The target is elongation factor Tu from Burkholderiales, the protein that delivers aminoacyl-tRNA to the ribosome. The sequence used may cover just one domain.

Target sequence: MNRSADAEVLLHLVATEMGGKNRPVKSGYRPVYAIREDYWTSTNHDFLDVVEFAPGQIGRAHVWFLSPEVYPKSLWVGREMSVAEGNRVVGKAVVVKVLNPLLVAEKN

The binder is a 116-residue nanobody, starting as: EVQLQASGGGLVQAGGSLRLSCAASRSLSDFLILGWYRQAPGKQRELVASIYRSGFTLYPDSVKGRFAISRDNAENTVYLQMNSLKPEDTAVYYCNTVDSDGRHFWGQGTQVTVSS

Predicted starting complex, target first:
Amino acid sequence: MNRSADAEVLLHLVATEMGGKNRPVKSGYRPVYAIREDYWTSTNHDFLDVVEFAPGQIGRAHVWFLSPEVYPKSLWVGREMSVAEGNRVVGKAVVVKVLNPLLVAEKN
Amino acid sequence: EVQLQASGGGLVQAGGSLRLSCAASRSLSDFLILGWYRQAPGKQRELVASIYRSGFTLYPDSVKGRFAISRDNAENTVYLQMNSLKPEDTAVYYCNTVDSDGRHFWGQGTQVTVSS
């Protein structure tokens, strides 16, 4: 069953600092996000503007987090999170809209 | 609405430097990601530098070590310092911002031409 997306992000995939190869990815891409310090969660992506998302691009994606109930109130517009494949950081994501009310951080 | 005014392009010899400026009509703190892109004739537009609200910067390998993006919040201006310019850097350069609603804004381009 597919549920509504949890957030819209600007995803920035980067080439490795050593100039190593990075392959394009398609919707269904499932990296981990640093949702808390020392806690990485699996995610899923639907890319809004492109069929293939290439290293070096900044683009929009809808994102589903694996277990929103584990990290409620964790997202706010402007939040930057590292994105990794296994133990290798491959990019950053910036929250542009929080769609799942459970994940909305309260204002001060 | 947001207006972005890019300037600083011109003709420069290979090995030279240029500094591009992009003046924003609003506080730069309203944007999540600021960037510079370029487009050569017949080519796709490509990212050359990004700066995040946190100050974190990213560059593709083709310009890393030669280009530097920076911002001056007091002047509402984003800069691109381009050093060690090569003929392949010839392009129209555009600044871009993304606000808290996820909207993209683009400046008009400024031509950079690098001759041998």
């Amino acid at each position: 069953m597919n549920r509504s997306a949890d957030a819209e992000v600007l995803l920035h995939l980067v080439a490795t600092e050593m100039g190593g190869k990075n392959r394009p990815v398609k919707s269904g891409y499932r990296p981990v996000y640093a949702i808390r310090e020392d806690y990485w969660t699996s995610t899923n992506h639907d890319f809004l503007d492109v069929v293939e998302f290439a290293p070096g691009q900044i683009g929009r994606a809808h994102v589903w987090f694996l277990s929103p109930e584990v990290y409620p109130k964790s997202l706010w517009v402007g939040r930057e999170m590292s994105v990794a494949e296994g133990n290798r950081v491959v990019g950053k994501a910036v929250v542009v809209k929080v769609l799942n009310p459970l994940l909305v951080a309260e204002k001060n | 609405e947001v207006q972005l005014q890019a300037s600083g392009g011109g003709l420069v010899q290979a090995g030279g430097s240029l500094r591009l400026s992009c003046a924003a009509s609003r506080s730069l703190s309203d944007f999540l990601i600021l960037g510079w892109y370029r487009q050569a004739p017949g080519k796709q537009r490509e990212l050359v530098a990004s700066i995040y609200r946190s100050g974190f910067t990213l560059y593709p390998d083709s310009v890393k070590g030669r280009f530097a993006i920076s911002r001056d919040n007091a002047e509402n201006t984003v800069y691109l310092q381009m050093n060690s310019l090569k003929p392949e850097d010839t392009a129209v350069y555009y600044c871009n911002t993304v606000d808290s609603d996820g909207r993209h804004f683009w400046g008009q381009g400024t031509q950079v031409t690098v001759s041998s």

The target site consists of strand residues E8, L10, H12, I58, R60, G78, E80, K92, V94 and V96, plus loop residues M18, D49 and V77. The binder meets it with its three binding loops, CDR1, CDR2 and CDR3. Numbering is sequential along each chain and follows no antibody scheme.

All structures here, and all gains, losses and neutral effects, are computed rather than measured. Each trial changes the parent sequence, meaning the best binder so far.

## Trial 1: L58->V

Does L58->V make the binder bind the target better?

Result: No, predicted binding is worse. The CDR2 leucine rests against target H12 and V14, whereas the valine variant has no reliable placement. Valine is also hydrophobic but may be too short to reach this surface.

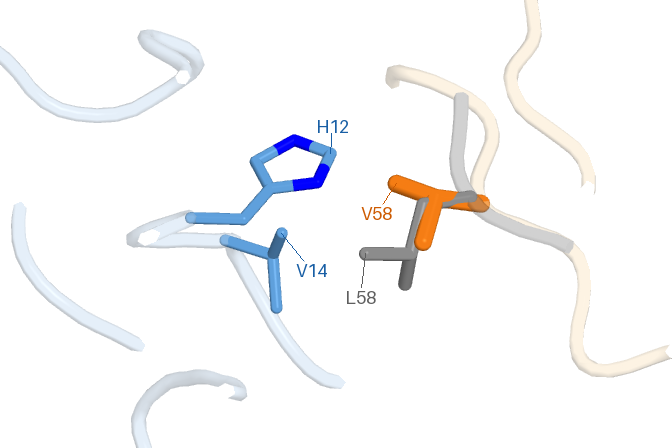
L58->V beside target H12 and V14, with the old side chain gray, the new one orange and target residues blue. The close-ups each come from a single predicted structure, whose polar contacts are dashed; the text counts only contacts that most of the models share.

## Trial 2: I33->Y

Would you keep the I33->Y variant or drop it?

Result: Drop it; predicted binding suffers badly. The CDR1 isoleucine sits against target I58 and V94, and with tyrosine no convincing complex emerges. The large ring probably does not fit this hydrophobic spot.

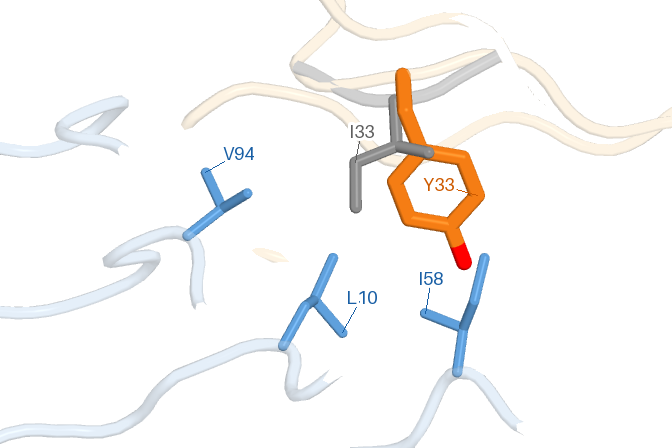
I33->Y laid onto the parent's pose, with target L10, I58 and V94.

## Trial 3: R53->L

With R53->L, would the complex be more or less stable?

Result: More stable, as modelled, and the change is carried forward. Either side chain at this CDR2 position only grazes target E80, so local contacts do not explain the gain. Elsewhere, binder H104 now packs against target I58, which may contribute.

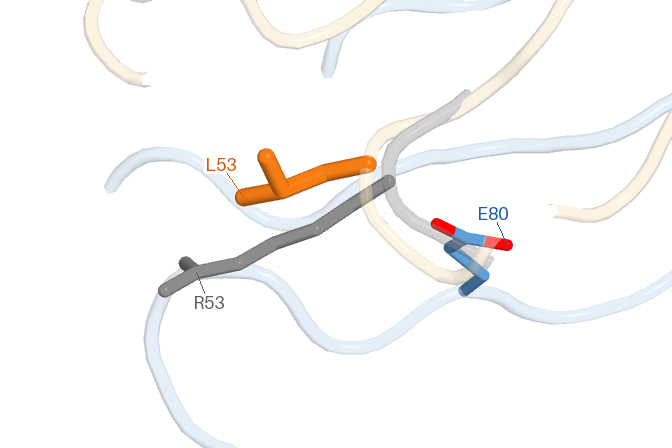
R53->L beside target E80.

## Trial 4: L32->W

Is L32->W tolerated without loss of affinity?

Result: No, predicted affinity falls. The CDR1 leucine touches target L10 and V94. Tryptophan keeps V94 and adds V77, G78, V95 and V96, but gives up L10. The wider footprint may not make up for leaving that hydrophobic partner.

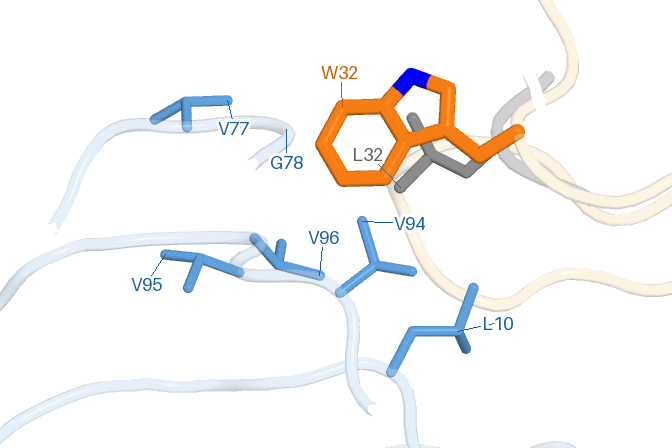
L32->W among target L10, V77, G78, V94, V95 and V96.

## Trial 5: L34->P + Y59->E

Is L34->P + Y59->E expected to enhance or reduce affinity?

Result: It is expected to enhance it, and both changes join the parent sequence. Before and after, binder position 34 in CDR1 has no consistent target contact, and position 59 in CDR2 only brushes target M18. Binder I33 gains contact with target H12, suggesting a subtle loop adjustment, but neither change can be credited alone.

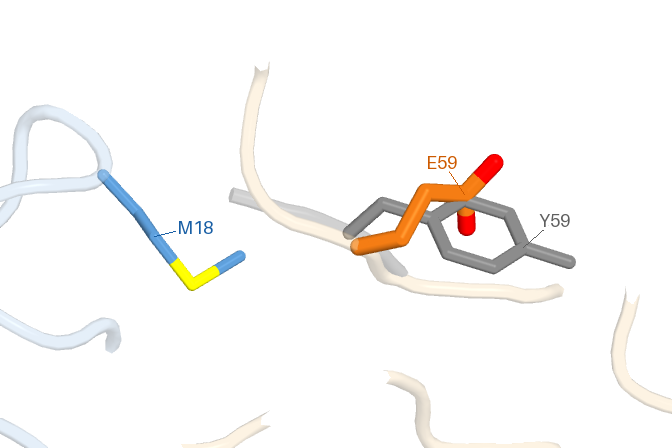
Y59->E beside target M18.

## Trial 6: L32->V + S50->Y

Is the L32->V + S50->Y variant a stronger binder than the parent sequence?

Result: No, it is predicted to be far weaker. Binder L32 now touches only target L10, and valine adds V94. In CDR2, S50 hardly reaches target H12, while tyrosine presses on H12 and I58. Meanwhile, binder I33 loses target H12 and binder H104 loses its packing against target I58. The ring may displace them, though the two changes are not separated here.

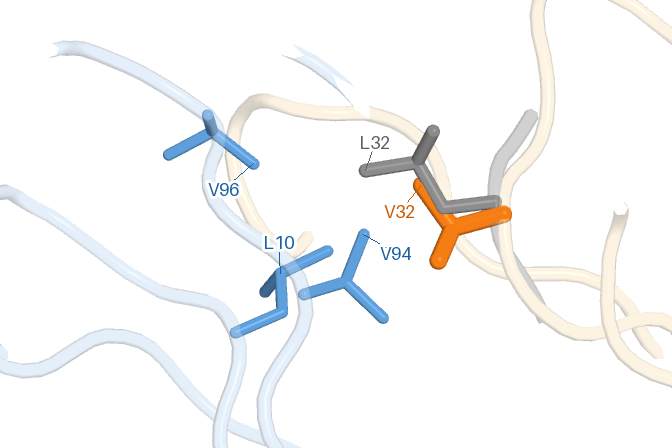
L32->V with target L10, V94 and V96.

## Trial 7: I33->E

Does I33->E improve binding?

Result: No, computed binding is much worse. Isoleucine lies against target H12, I58 and V94, and the glutamate variant cannot be placed with confidence. Burying a charge there is probably costly. Together with the tyrosine result, this suggests a need for a compact hydrophobic side chain.

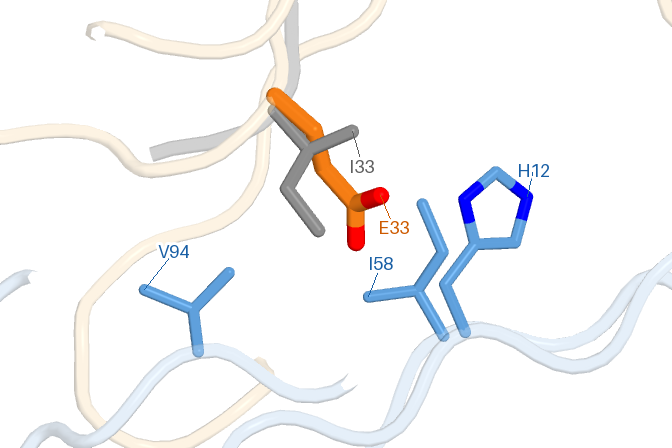
I33->E laid onto the parent's pose, with target H12, I58 and V94.

## Trial 8: L58->V

On the current parent sequence, would you keep L58->V or drop it?

Result: Drop it; predicted binding suffers greatly. Binder L58 now leans on target M18. Valine does too, but binder H104 stops packing against target I58. The shorter side chain may alter how the whole binder sits.

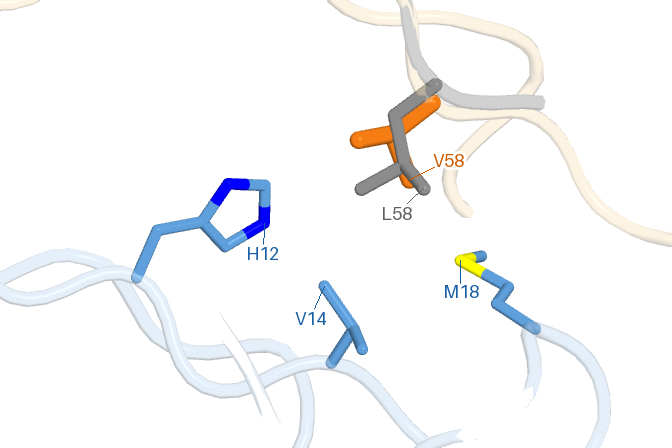
L58->V with target H12, V14 and M18.

## Trial 9: L53->R + H104->Q

Would L53->R + H104->Q make the complex more or less stable?

Result: Far less stable, by prediction. In the parent sequence, L53 makes a backbone hydrogen bond to target E80, while H104 in CDR3 packs against target I58 and hydrogen-bonds to its backbone. The variant has no dependable binding orientation. Restoring arginine undoes an earlier gain, but either change could contribute.

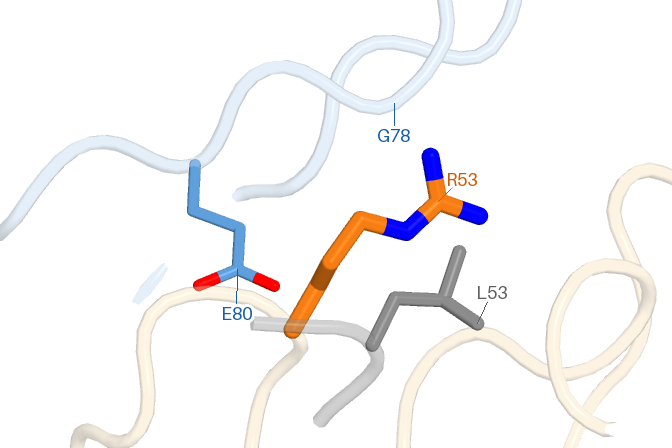
L53->R with target G78 and E80.

## Trial 10: H104->Y

Is H104->Y tolerated without loss of affinity?

Result: No, predicted affinity drops sharply. Tyrosine preserves the hydrogen bond to the backbone of target I58 but loses histidine's packing against that residue. The smaller ring seems better shaped to do both jobs at once.

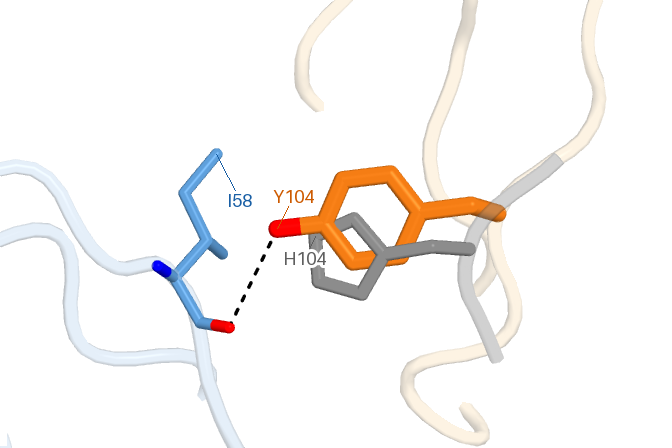
H104->Y beside target I58.

## Trial 11: L58->F

Is L58->F expected to raise or lower affinity?

Result: It is expected to lower it. Phenylalanine trades leucine's contact with target M18 for H12, V14, G91 and K92. Packing also disappears between binder I33 and target H12, and between binder H104 and target I58. Accommodating the ring apparently costs more than its new contacts return.

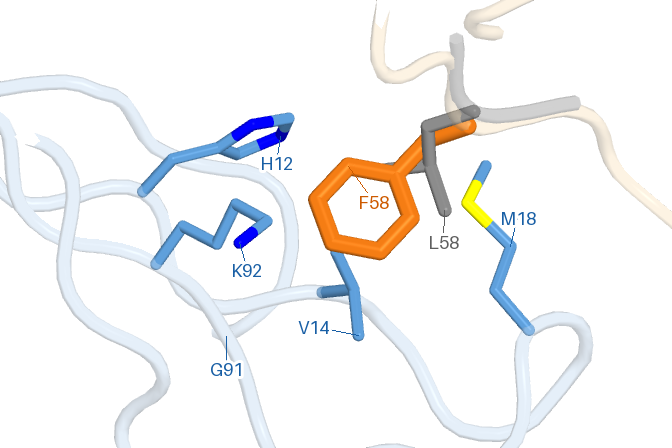
L58->F among target H12, V14, M18, G91 and K92.

## Trial 12: S100->R

Does the S100->R variant bind more strongly than the parent sequence?

Result: No, the two are predicted to be about equivalent, so serine stays. Both residues at this CDR3 position touch target V96. Arginine finds no additional partner, and its charged tip may simply remain in solvent.

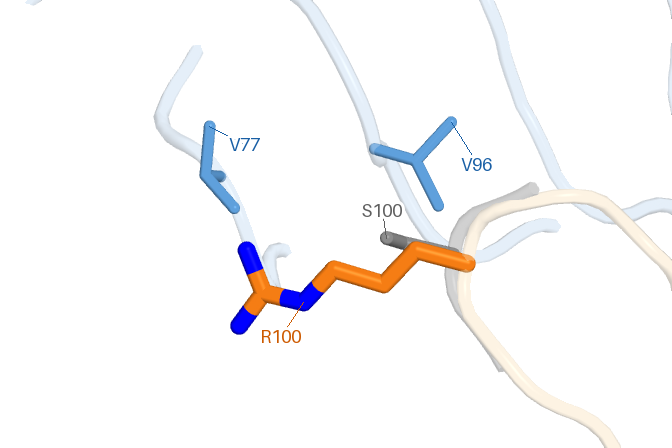
S100->R with target V77 and V96.

## Trial 13: G102->L

Does G102->L help the binder bind?

Result: No, modelled binding is far worse. This CDR3 glycine only skims target L10 and R60, yet with leucine the binder's placement becomes uncertain. Glycine takes little room and permits unusual backbone angles, and the loop may depend on either property.

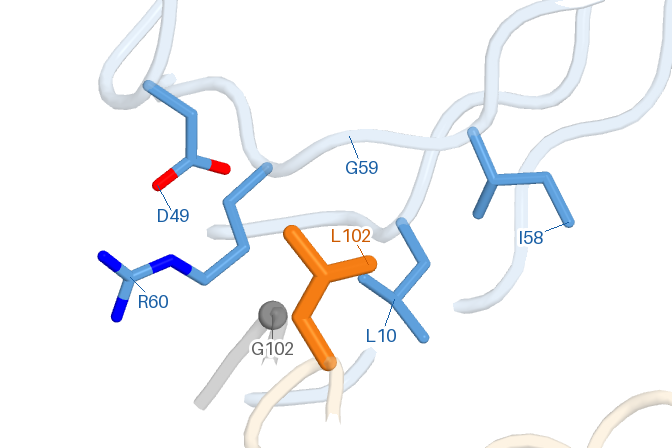
G102->L with target L10, D49, I58, G59 and R60.

## Trial 14: S50->F

Would you keep the S50->F variant or drop it?

Result: Drop it; predicted binding falls steeply. Serine scarcely meets target H12, whereas phenylalanine packs against H12 and I58, and binder I33 loses its own H12 contact. As with tyrosine earlier, a ring here seems to compete with I33 for the same surface.

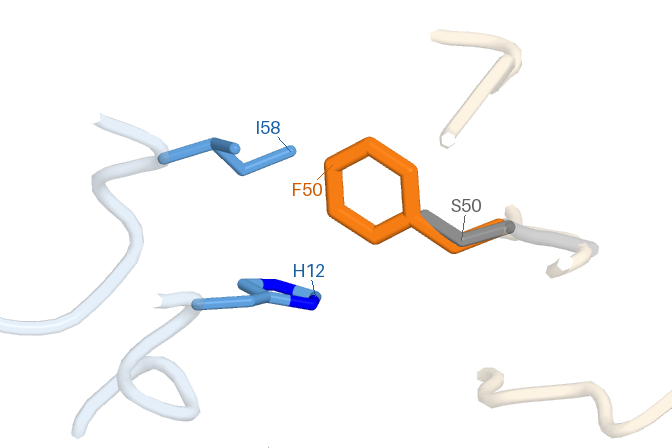
S50->F with target H12 and I58.

## Trial 15: Y52->V + L53->P

With Y52->V + L53->P, would the complex be more or less stable?

Result: Much less stable, as computed, and the binder sits differently. In CDR2, Y52 hydrogen-bonds to target H12 and packs against E80, K92 and V94; valine retains only E80 and V94. Proline, which lacks a backbone NH, touches target G78 and loses L53's backbone bond to target E80. Both lost bonds plausibly matter, but their shares are unknown.

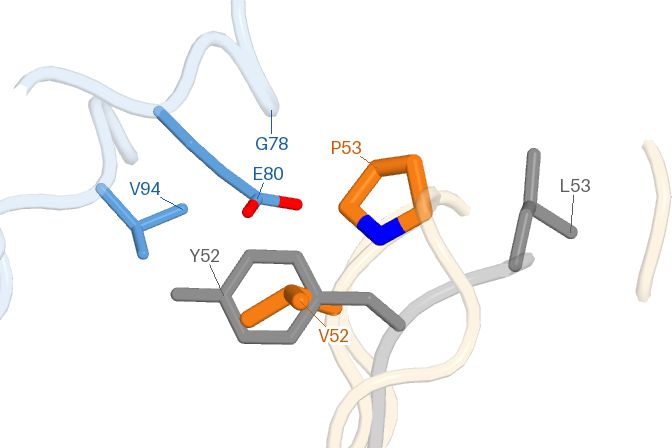
Y52->V + L53->P with target G78, E80 and V94, the old binder laid onto the new pose.

## Trial 16: S50->F + D101->S

Is S50->F + D101->S tolerated without loss of affinity?

Result: No, the predicted loss is large. In CDR3, serine preserves D101's backbone hydrogen bond to target R60. Binder F50 presses on target H12, which S50 only grazed and binder I33 now loses. Binder H104 also loses its hydrogen bond to target I58. S50->F alone was very damaging, so it could account for this result.

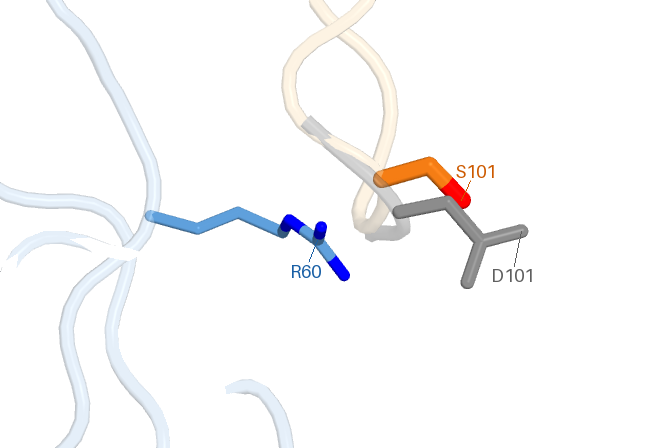
D101->S beside target R60.

## Trial 17: L53->P + L58->N

Is L53->P + L58->N expected to enhance or reduce affinity?

Result: It is expected to reduce it. Proline packs against target E80 and V94 but forfeits the backbone bond to E80. Polar asparagine only brushes target H12 and M18, giving up leucine's firmer M18 contact, and binder I33 loses target H12. Either change could be responsible.

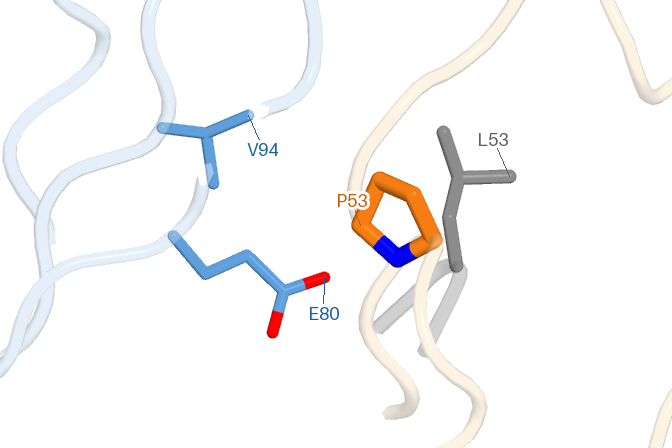
L53->P with target E80 and V94.

## Trial 18: L32->Y

Is the L32->Y variant a stronger binder than the parent sequence?

Result: Yes, it is predicted to be stronger and becomes the parent sequence. Tyrosine keeps leucine's contact with target L10 and adds V94 and V96. Its ring appears well sized to span this hydrophobic patch, whereas tryptophan reached the valines without holding L10.

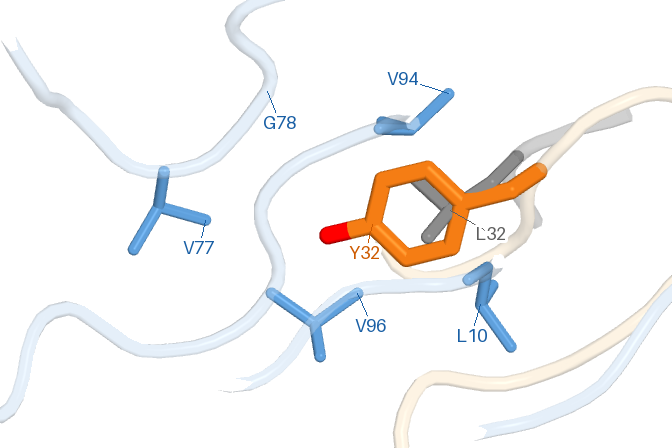
L32->Y among target L10, V77, G78, V94 and V96.

## Trial 19: G102->S

Does G102->S make the binder bind better?

Result: No, predicted binding is worse. Where glycine made only glancing contact, serine hydrogen-bonds to target D49 and packs against R60. However, the hydrogen bonds from binder D101 to target R60 and from binder H104 to target I58 disappear. Even a small side chain may reshape this loop.

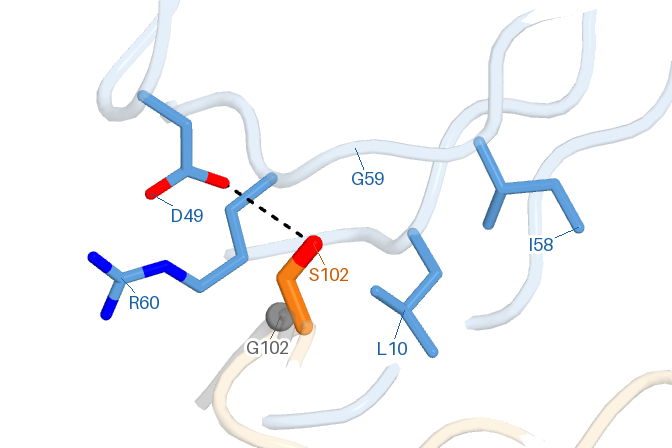
G102->S with target L10, D49, I58, G59 and R60.

## What this target wants

The best design comes from trial 18 and carries L32->Y + L34->P + R53->L + Y59->E. It is predicted to bind far better than the start, with a confidently modelled interface.

Final sequence: EVQLQASGGGLVQAGGSLRLSCAASRSLSDFYIPGWYRQAPGKQRELVASIYLSGFTLEPDSVKGRFAISRDNAENTVYLQMNSLKPEDTAVYYCNTVDSDGRHFWGQGTQVTVSS

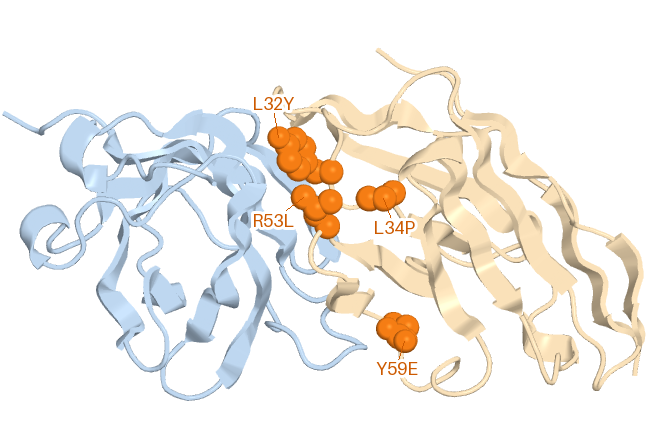
The final complex, with the target pale blue, the binder pale orange and side chains that differ from the start as orange spheres.

The predictions favor well-fitted hydrophobic packing over target L10, I58, V94 and V96. On the binder, that means tyrosine at 32 and compact isoleucine at 33, supported by the untested V98. Binder position 58 does best with leucine, which joins framework L47 and P60 against target M18.

Around that patch, the predictions favor preserving hydrogen bonds: binder Y52 to target H12, binder S54 and the L53 backbone to target E80, and the binder D101 backbone to target R60. Histidine at binder 104 supplies both a hydrogen bond and packing to target I58. Elsewhere in the binder, leucine is preferred to arginine at 53, P34 and E59 are supported only as a pair, and position 100 accepts serine or arginine.

The predictions also favor keeping binder S50 and G102 small. They argue against rings at 50, tyrosine or glutamate at 33, tryptophan at 32, and shorter or bulkier residues at 58. Proline at 53 is suspect, though never tested alone. New contacts are repeatedly a poor trade when they displace those of binder I33 or H104.